# Minibinder design review: HicB-like antitoxin

The target was the HicB-like antitoxin of toxin-antitoxin system domain-containing protein.

Target sequence: MEQRTFTVILQPETDPEFNGYYNAIVPALPGCFSYGANKEEALSNIKEAITVYLEDLESHGEPIPPDTVEQVKVAV

Starting binder sequence: MTKEEVIRKLNRVLILLAREIQRGEMTVEEAMEVIEDAKDAVENMLVDGDFDKEDEEEIIKFAEYAAKMQNKVLKQLEKAIDEQ

Here is the predicted structure of the unmutated complex.
Amino acid sequence: MEQRTFTVILQPETDPEFNGYYNAIVPALPGCFSYGANKEEALSNIKEAITVYLEDLESHGEPIPPDTVEQVKVAV
Amino acid sequence: MTKEEVIRKLNRVLILLAREIQRGEMTVEEAMEVIEDAKDAVENMLVDGDFDKEDEEEIIKFAEYAAKMQNKVLKQLEKAIDEQ
Repeated sequence: MEQRTFTVILQPETDPEFNGYYNAIVPALPGCFSYGANKEEALSNIKEAITVYLEDLESHGEPIPPDTVEQVKVAV
Repeated sequence: MTKEEVIRKLNRVLILLAREIQRGEMTVEEAMEVIEDAKDAVENMLVDGDFDKEDEEEIIKFAEYAAKMQNKVLKQLEKAIDEQ
């Protein structure tokens, strides 16, 4: 079984009406978002979202983008 | 059907809408209407389903949040496509 790794950016919601909510985005996959009422749910939902996104890409013969996110160190 | 399955179905619809926009098969305005229809469909599932009140409230609140955030996503996709 081949697995792929994607970077996920998890952002907490600051609106008091949605306290505890998170959104998740995948920089390599534009439009691939998910949400959750807690951190664990958002992470679980983004895995499913990535799966659906990749299945749609493959069904339309589109290439899967590489995960090209980089980390840098800066002095502060 | 469980709360998690309702949420999963909604999330699947939202991802596929974003993909249709990227392929040029749907406009953002059309997708925003589909999102509102999906919210209504979720509410109808709650009327027909066997959920307790706490789960109903969580599902409704999740759908409201997801629709709000997805509208922002769709507008960002529209901007990126226009720059191609």

All structures and outcomes described here were predicted by computer, and none was measured in a laboratory.

## Round 1: Ala18 to Lys and Gln22 to Arg

In binder helix 1, Ala18 lay against target Gly31, while Gln22 hydrogen-bonded to the target's Tyr53 and Pro30 backbone. Changing them to Lys and Arg was predicted to impair binding severely. No reliable bound arrangement emerged, so there were no new contacts to inspect. Long, charged side chains may not fit so near the target's backbone, though neither mutation was tested alone.

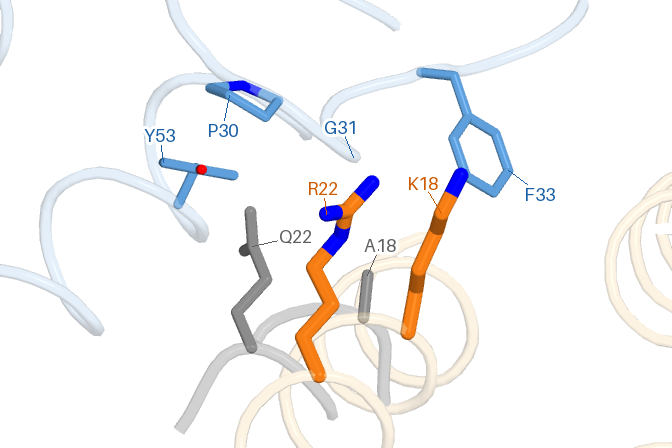
Ala18 to Lys and Gln22 to Arg, with old side chains gray, new ones orange, and target Pro30, Gly31, Phe33 and Tyr53 blue. Dashes in these pictures mark polar contacts in a single prediction; only those that persist from model to model count as bonds in the text.

## Round 2: Tyr65 to Lys

Tyr65, in binder helix 3, hydrogen-bonded to target Glu13 and nestled among target Phe18, Tyr21 and Tyr35. The predicted effect of Lys was neutral, and the starting design remained the incumbent. Lys kept the aromatic neighbors, formed a salt bridge with Glu13 and hydrogen-bonded to target Asn23. These gains may have been offset by binder Met69 and Gln70 losing touch with Tyr35.

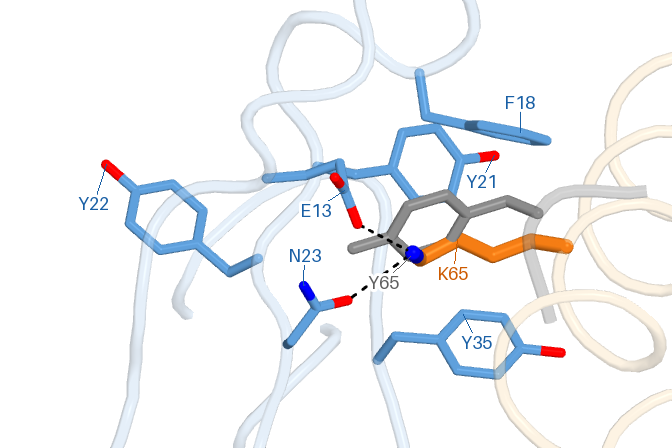
Tyr65 to Lys among target Glu13, Phe18, Tyr21, Asn23 and Tyr35.

## Round 3: Met69 to Gln

Binder Met69, a turn further along helix 3, rested on target Tyr35. Gln was expected to leave affinity about the same. It reached the same ring, suggesting that this contact did not require methionine's hydrophobic tip.

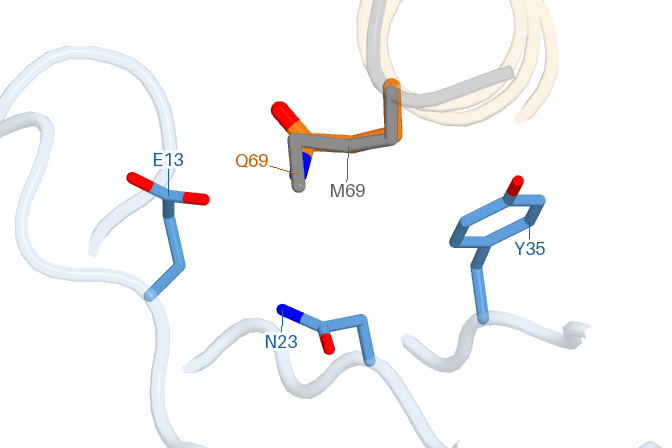
Met69 to Gln beside target Glu13, Asn23 and Tyr35.

## Round 4: Ile15 to Thr and Leu16 to Phe

On binder helix 1, Ile15 touched target Cys32, Ala49, Val52 and Tyr53, and Leu16 touched target Val52 and Asp56. Substituting Thr and Phe was predicted to diminish binding. Thr15 retained only Ala49 and Val52, Phe16 found no lasting partner, and binder Leu77 left target Pro30 and Gly31. The rigid ring may have fitted poorly where leucine had sat, but the pairing left its share of the loss uncertain.

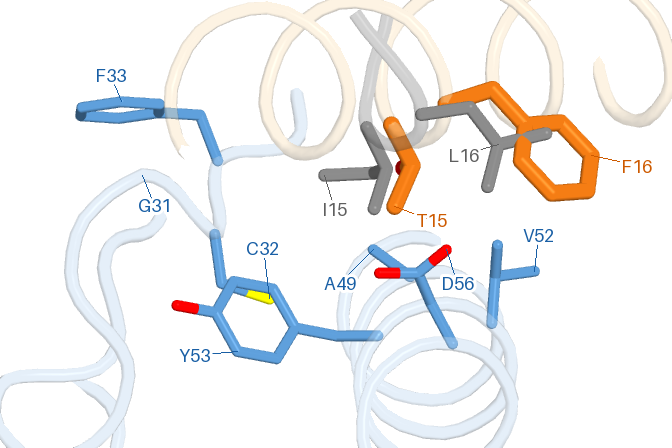
Ile15 to Thr and Leu16 to Phe facing target Cys32, Ala49, Val52, Tyr53 and Asp56.

## Round 5: Ile15 to Leu and Tyr65 to Glu

Binder Ile15, on the patch around target Val52, became Leu, while Tyr65, bonded to target Glu13, became Glu. The predicted effect was negative. Leu15 lost target Cys32. Glu65 stayed among the aromatic rings but hydrogen-bonded to target Tyr21 instead of Glu13, and binder Lys61 slipped off target Phe18 and Tyr21. A negative charge near Glu13 was plausibly unfavorable, although leucine's different branching could also have mattered.

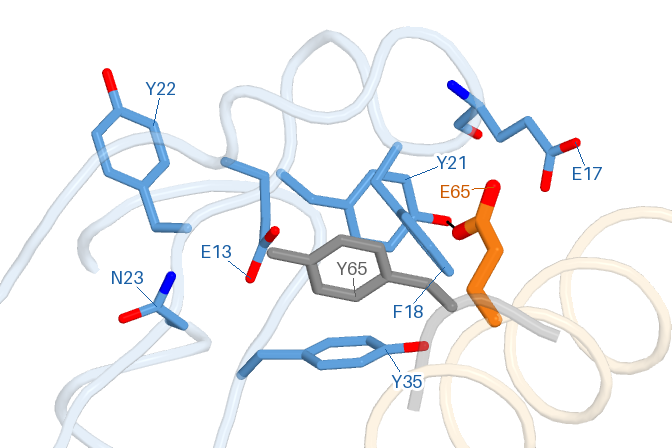
Tyr65 to Glu with target Glu13, Glu17, Phe18, Tyr21 and Tyr35.

## Round 6: Asn11 to Arg

Asn11 in binder helix 1 only grazed target Ser34 and Asn45. Arg was predicted neither to improve nor to impair binding. It hydrogen-bonded to Asn45, touched target Ala49 and formed a salt bridge with target Glu48, while binder Gln70 lost its hydrogen bond to target Tyr35. The cost of ordering and desolvating arginine may have cancelled the gains.

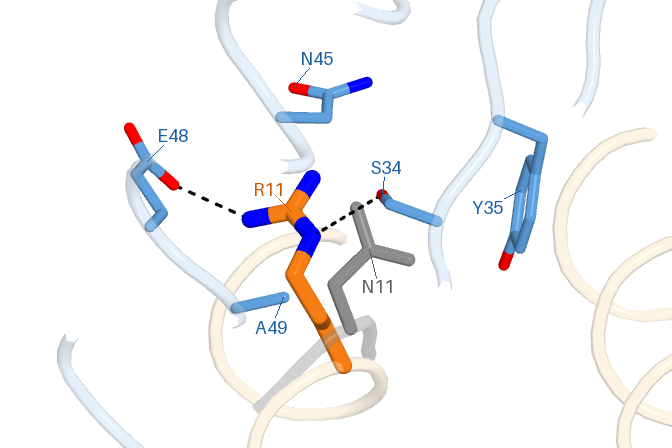
Asn11 to Arg near target Ser34, Asn45, Glu48 and Ala49.

## Round 7: Asn11 to Phe and Arg19 to Gln

The binder's lightly engaged Asn11 became Phe, and Arg19, also in helix 1, became Gln. Arg19 had lain along target Tyr53, Asp56 and Leu57, forming salt bridges with Asp56 and Glu62. Together the mutations were expected to reduce affinity. Phe11 met target Ser34, Tyr35 and Asn45, but Gln19 kept only Tyr53, which lost its hydrogen bond to binder Gln22. Removing arginine's charge and reach from this acidic patch seemed the likelier cause, though it was not isolated.

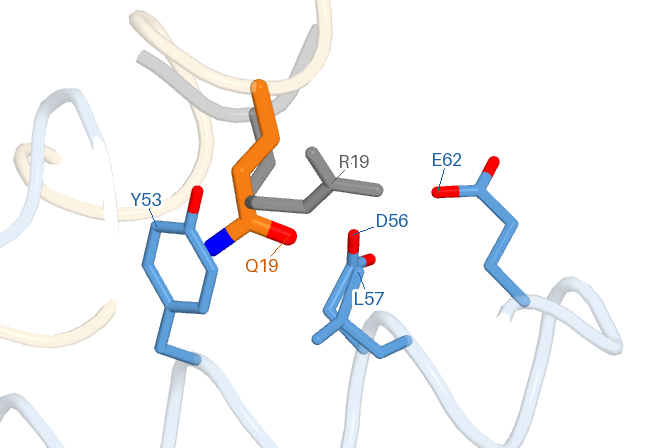
Arg19 to Gln opposite target Tyr53, Asp56, Leu57 and Glu62.

## Round 8: Met69 to Asn

Binder Met69, against target Tyr35, was shortened to Asn. Predicted binding was essentially unchanged. Like Gln, Asn still met the ring, so this position appeared tolerant of both shorter and more polar side chains.

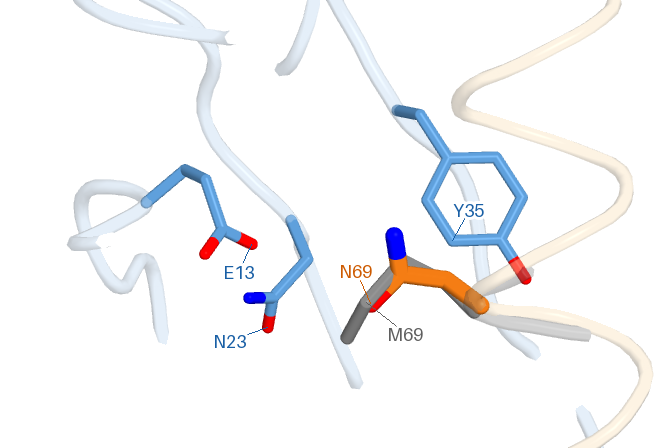
Met69 to Asn with target Glu13, Asn23 and Tyr35.

## Round 9: Arg12 to Lys

Arg12 in binder helix 1 leaned on target Val52. With Lys, expected affinity held steady. The contact survived, probably because either side chain offers a stretch of hydrocarbon to lay against valine.

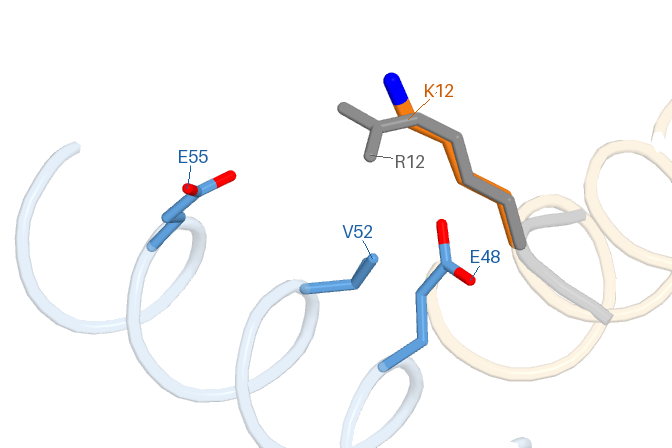
Arg12 to Lys beside target Glu48, Val52 and Glu55.

## Round 10: Arg8 to Met

Binder Arg8, early in helix 1, lay against target Glu48. Exchanging it for Met had a neutral predicted effect. Met preserved the contact, which suggested that a positive charge contributed little here.

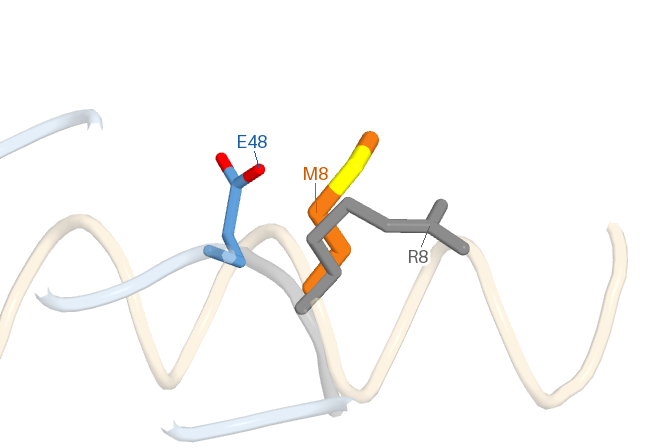
Arg8 to Met next to target Glu48.

## Round 11: Arg8 to Thr

The same binder arginine beside target Glu48 was then cut back to Thr. Again, no appreciable change in binding was predicted. Even this short side chain touched Glu48, so length seemed no more critical than charge.

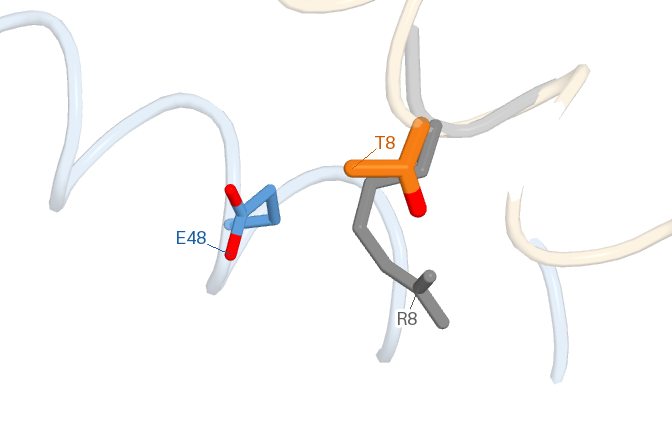
Arg8 to Thr next to target Glu48.

## Round 12: Ile7 to Val

Ile7 in binder helix 1 skimmed target Glu41 and Asn45. Val was expected neither to enhance nor to reduce affinity, leaving the starting design as the incumbent. It brushed only Asn45, and so marginal a position presumably had little to lose.

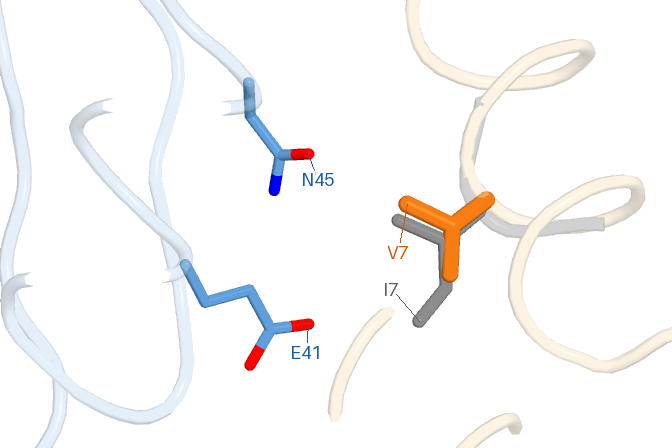
Ile7 to Val near target Glu41 and Asn45.

## Round 13: Ile15 to Thr and Tyr65 to His

Binder Ile15, against target Cys32, Ala49, Val52 and Tyr53, became Thr. Binder Tyr65, between target Glu13 and the aromatic cluster, became His. The pair was predicted to improve binding, and both mutations entered the new incumbent.

Thr15 kept its neighbors except Cys32. His65 preserved the aromatic contacts and the Glu13 hydrogen bond while also bonding to target Asn23. Elsewhere, binder Asn11 hydrogen-bonded to the target's Ser34 and Asn45 backbone, and binder Glu64 reached target Phe18. Smaller polar side chains may have let the helices settle better. Neither mutation could be credited alone, and similar new hydrogen bonds had brought no gain in round 2.

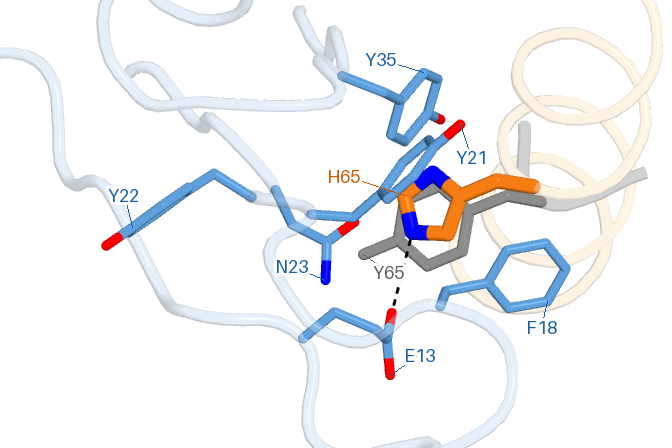
Tyr65 to His among target Glu13, Phe18, Tyr21, Asn23 and Tyr35.

## Round 14: Lys61 to Ile and Leu77 to Ser

In binder helix 3, Lys61 hydrogen-bonded to the backbone of target Glu17 and lay across target Phe18 and Tyr21, while Leu77 touched target Gly31. Replacing them with Ile and Ser was predicted to diminish binding sharply. Ile61 kept the rings but lost the hydrogen bond, Ser77 made no persistent contact, and binder Gln70 lost its hydrogen bonding to target Tyr35. Weakening such widely spaced holds together may have loosened the whole helix.

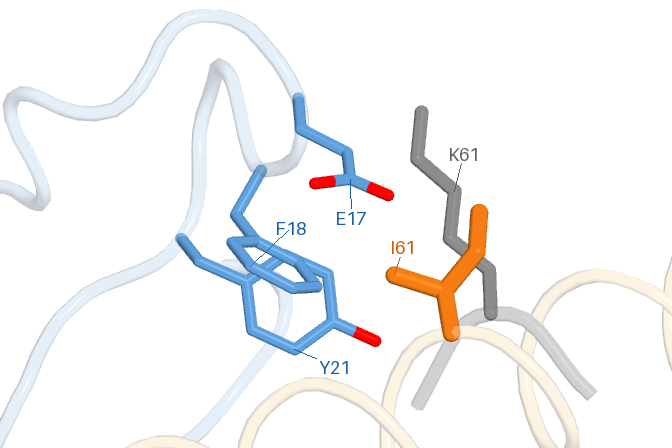
Lys61 to Ile with target Glu17, Phe18 and Tyr21.

## Round 15: Arg23 to Tyr and His65 to Ile

Arg23 in binder helix 1 formed a salt bridge with target Asp56 and touched target His60, while binder His65 bonded to target Glu13 and Asn23. The predicted effect of Tyr and Ile at these positions was strongly negative. Tyr23 retained only His60. Ile65 still touched target Phe18 and Tyr21 but lost Glu13, Asn23 and Tyr35. A branched hydrocarbon probably suited this partly polar site badly, although the Arg23 mutation may have contributed.

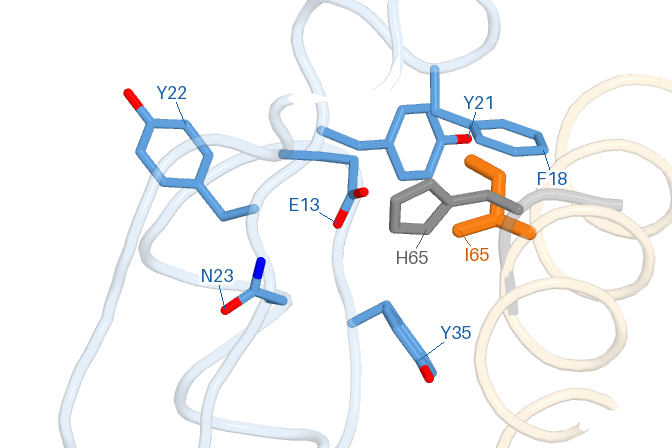
His65 to Ile facing target Glu13, Phe18, Tyr21, Asn23 and Tyr35.

## Round 16: Val73 to Asn

Val73 in binder helix 3 sat against target Phe33. Asn was predicted to boost binding, and it joined Thr15 and His65 in the incumbent. It maintained the Phe33 contact and added a hydrogen bond to target Tyr35, against which binder Gln70 now also rested. This mutation stood alone, and the likely explanation was that its amide gave the tyrosine a polar partner that valine could not.

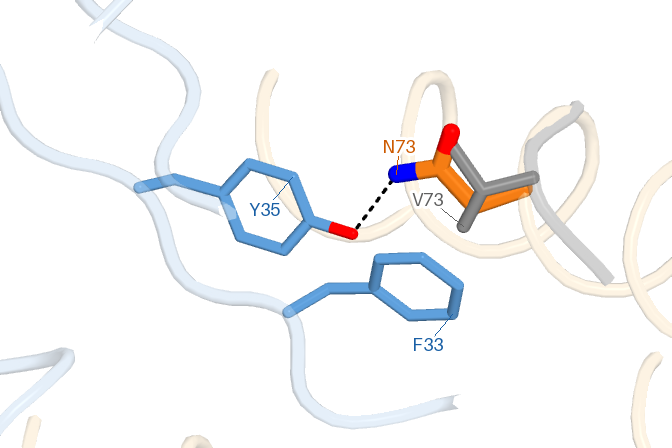
Val73 to Asn beside target Phe33 and Tyr35.

## Round 17: Lys61 to Arg

Binder Lys61 held the backbone of target Glu17 and the rings of target Phe18 and Tyr21. Arg left expected affinity about level and was not retained. It reproduced those contacts, consistent with a site that accepts a long hydrogen-bond donor of either kind.

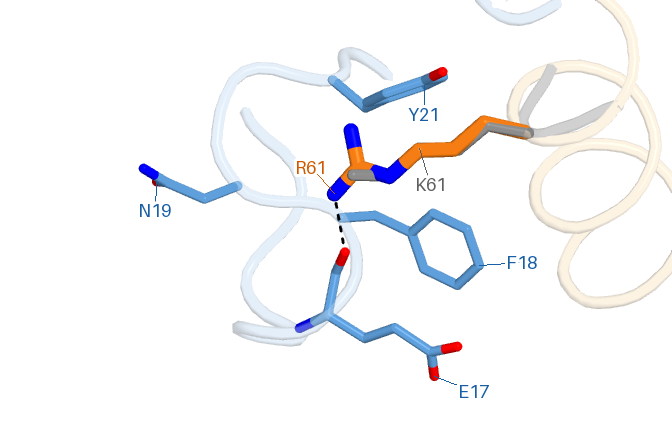
Lys61 to Arg with target Glu17, Phe18, Asn19 and Tyr21.

## Round 18: Arg23 to Met

Binder Arg23, paired with target Asp56 and touching target His60, became Met. The predicted effect was neutral, so the incumbent stood. Met kept His60 without the salt bridge. That bridge therefore appeared dispensable, pointing toward Ile65 as the main problem in round 15, though Tyr23 itself was never tested alone.

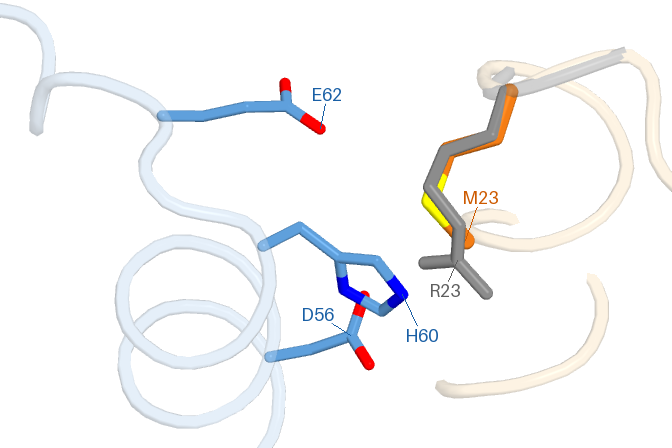
Arg23 to Met near target Asp56, His60 and Glu62.

## The final design

The best design was the incumbent from round 16, carrying Ile15 to Thr, Tyr65 to His and Val73 to Asn. Together these mutations were predicted to improve binding greatly over the start, and the interface was modelled with confidence.

Final binder sequence: MTKEEVIRKLNRVLTLLAREIQRGEMTVEEAMEVIEDAKDAVENMLVDGDFDKEDEEEIIKFAEHAAKMQNKNLKQLEKAIDEQ

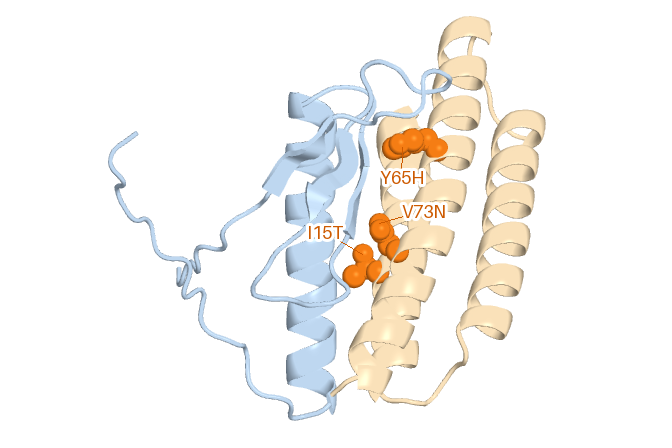
The whole final complex, with the target pale blue, the binder pale orange and the side chains that differ from the start as orange spheres.

## What this target wants from a binder

Along binder helix 3, the predictions favored side chains that could both lie against the target's aromatic rings and form hydrogen bonds. Asn73, beside target Phe33 and Tyr35, was the clearest case. At binder position 65 they favored a partner for target Glu13: His did best, in company with Thr15, while Tyr and Lys were comparable to each other. The Glu13 bond persisted in the final model, whereas the His65 bond to target Asn23 did not. Binder position 61 accepted Lys or Arg.

Along binder helix 1, the favored design placed Thr15 and Leu16 around target Val52, a small Ala18 against target Gly31, Gln22 by target Pro30 and Tyr53, and Arg19 at the target's acidic Asp56 and Glu62. Binder positions 7, 8, 11, 12, 23 and 69 tolerated the single mutations tried, without predicted gain.

Every setback involved paired mutations, so the cautions remained inferences. The predictions disfavored long cations at binder positions 18 and 22 together, and stripping the donor from 61 along with the leucine from 77. They also argued against Phe at 16, losing Arg19, and an acidic or purely aliphatic side chain at 65.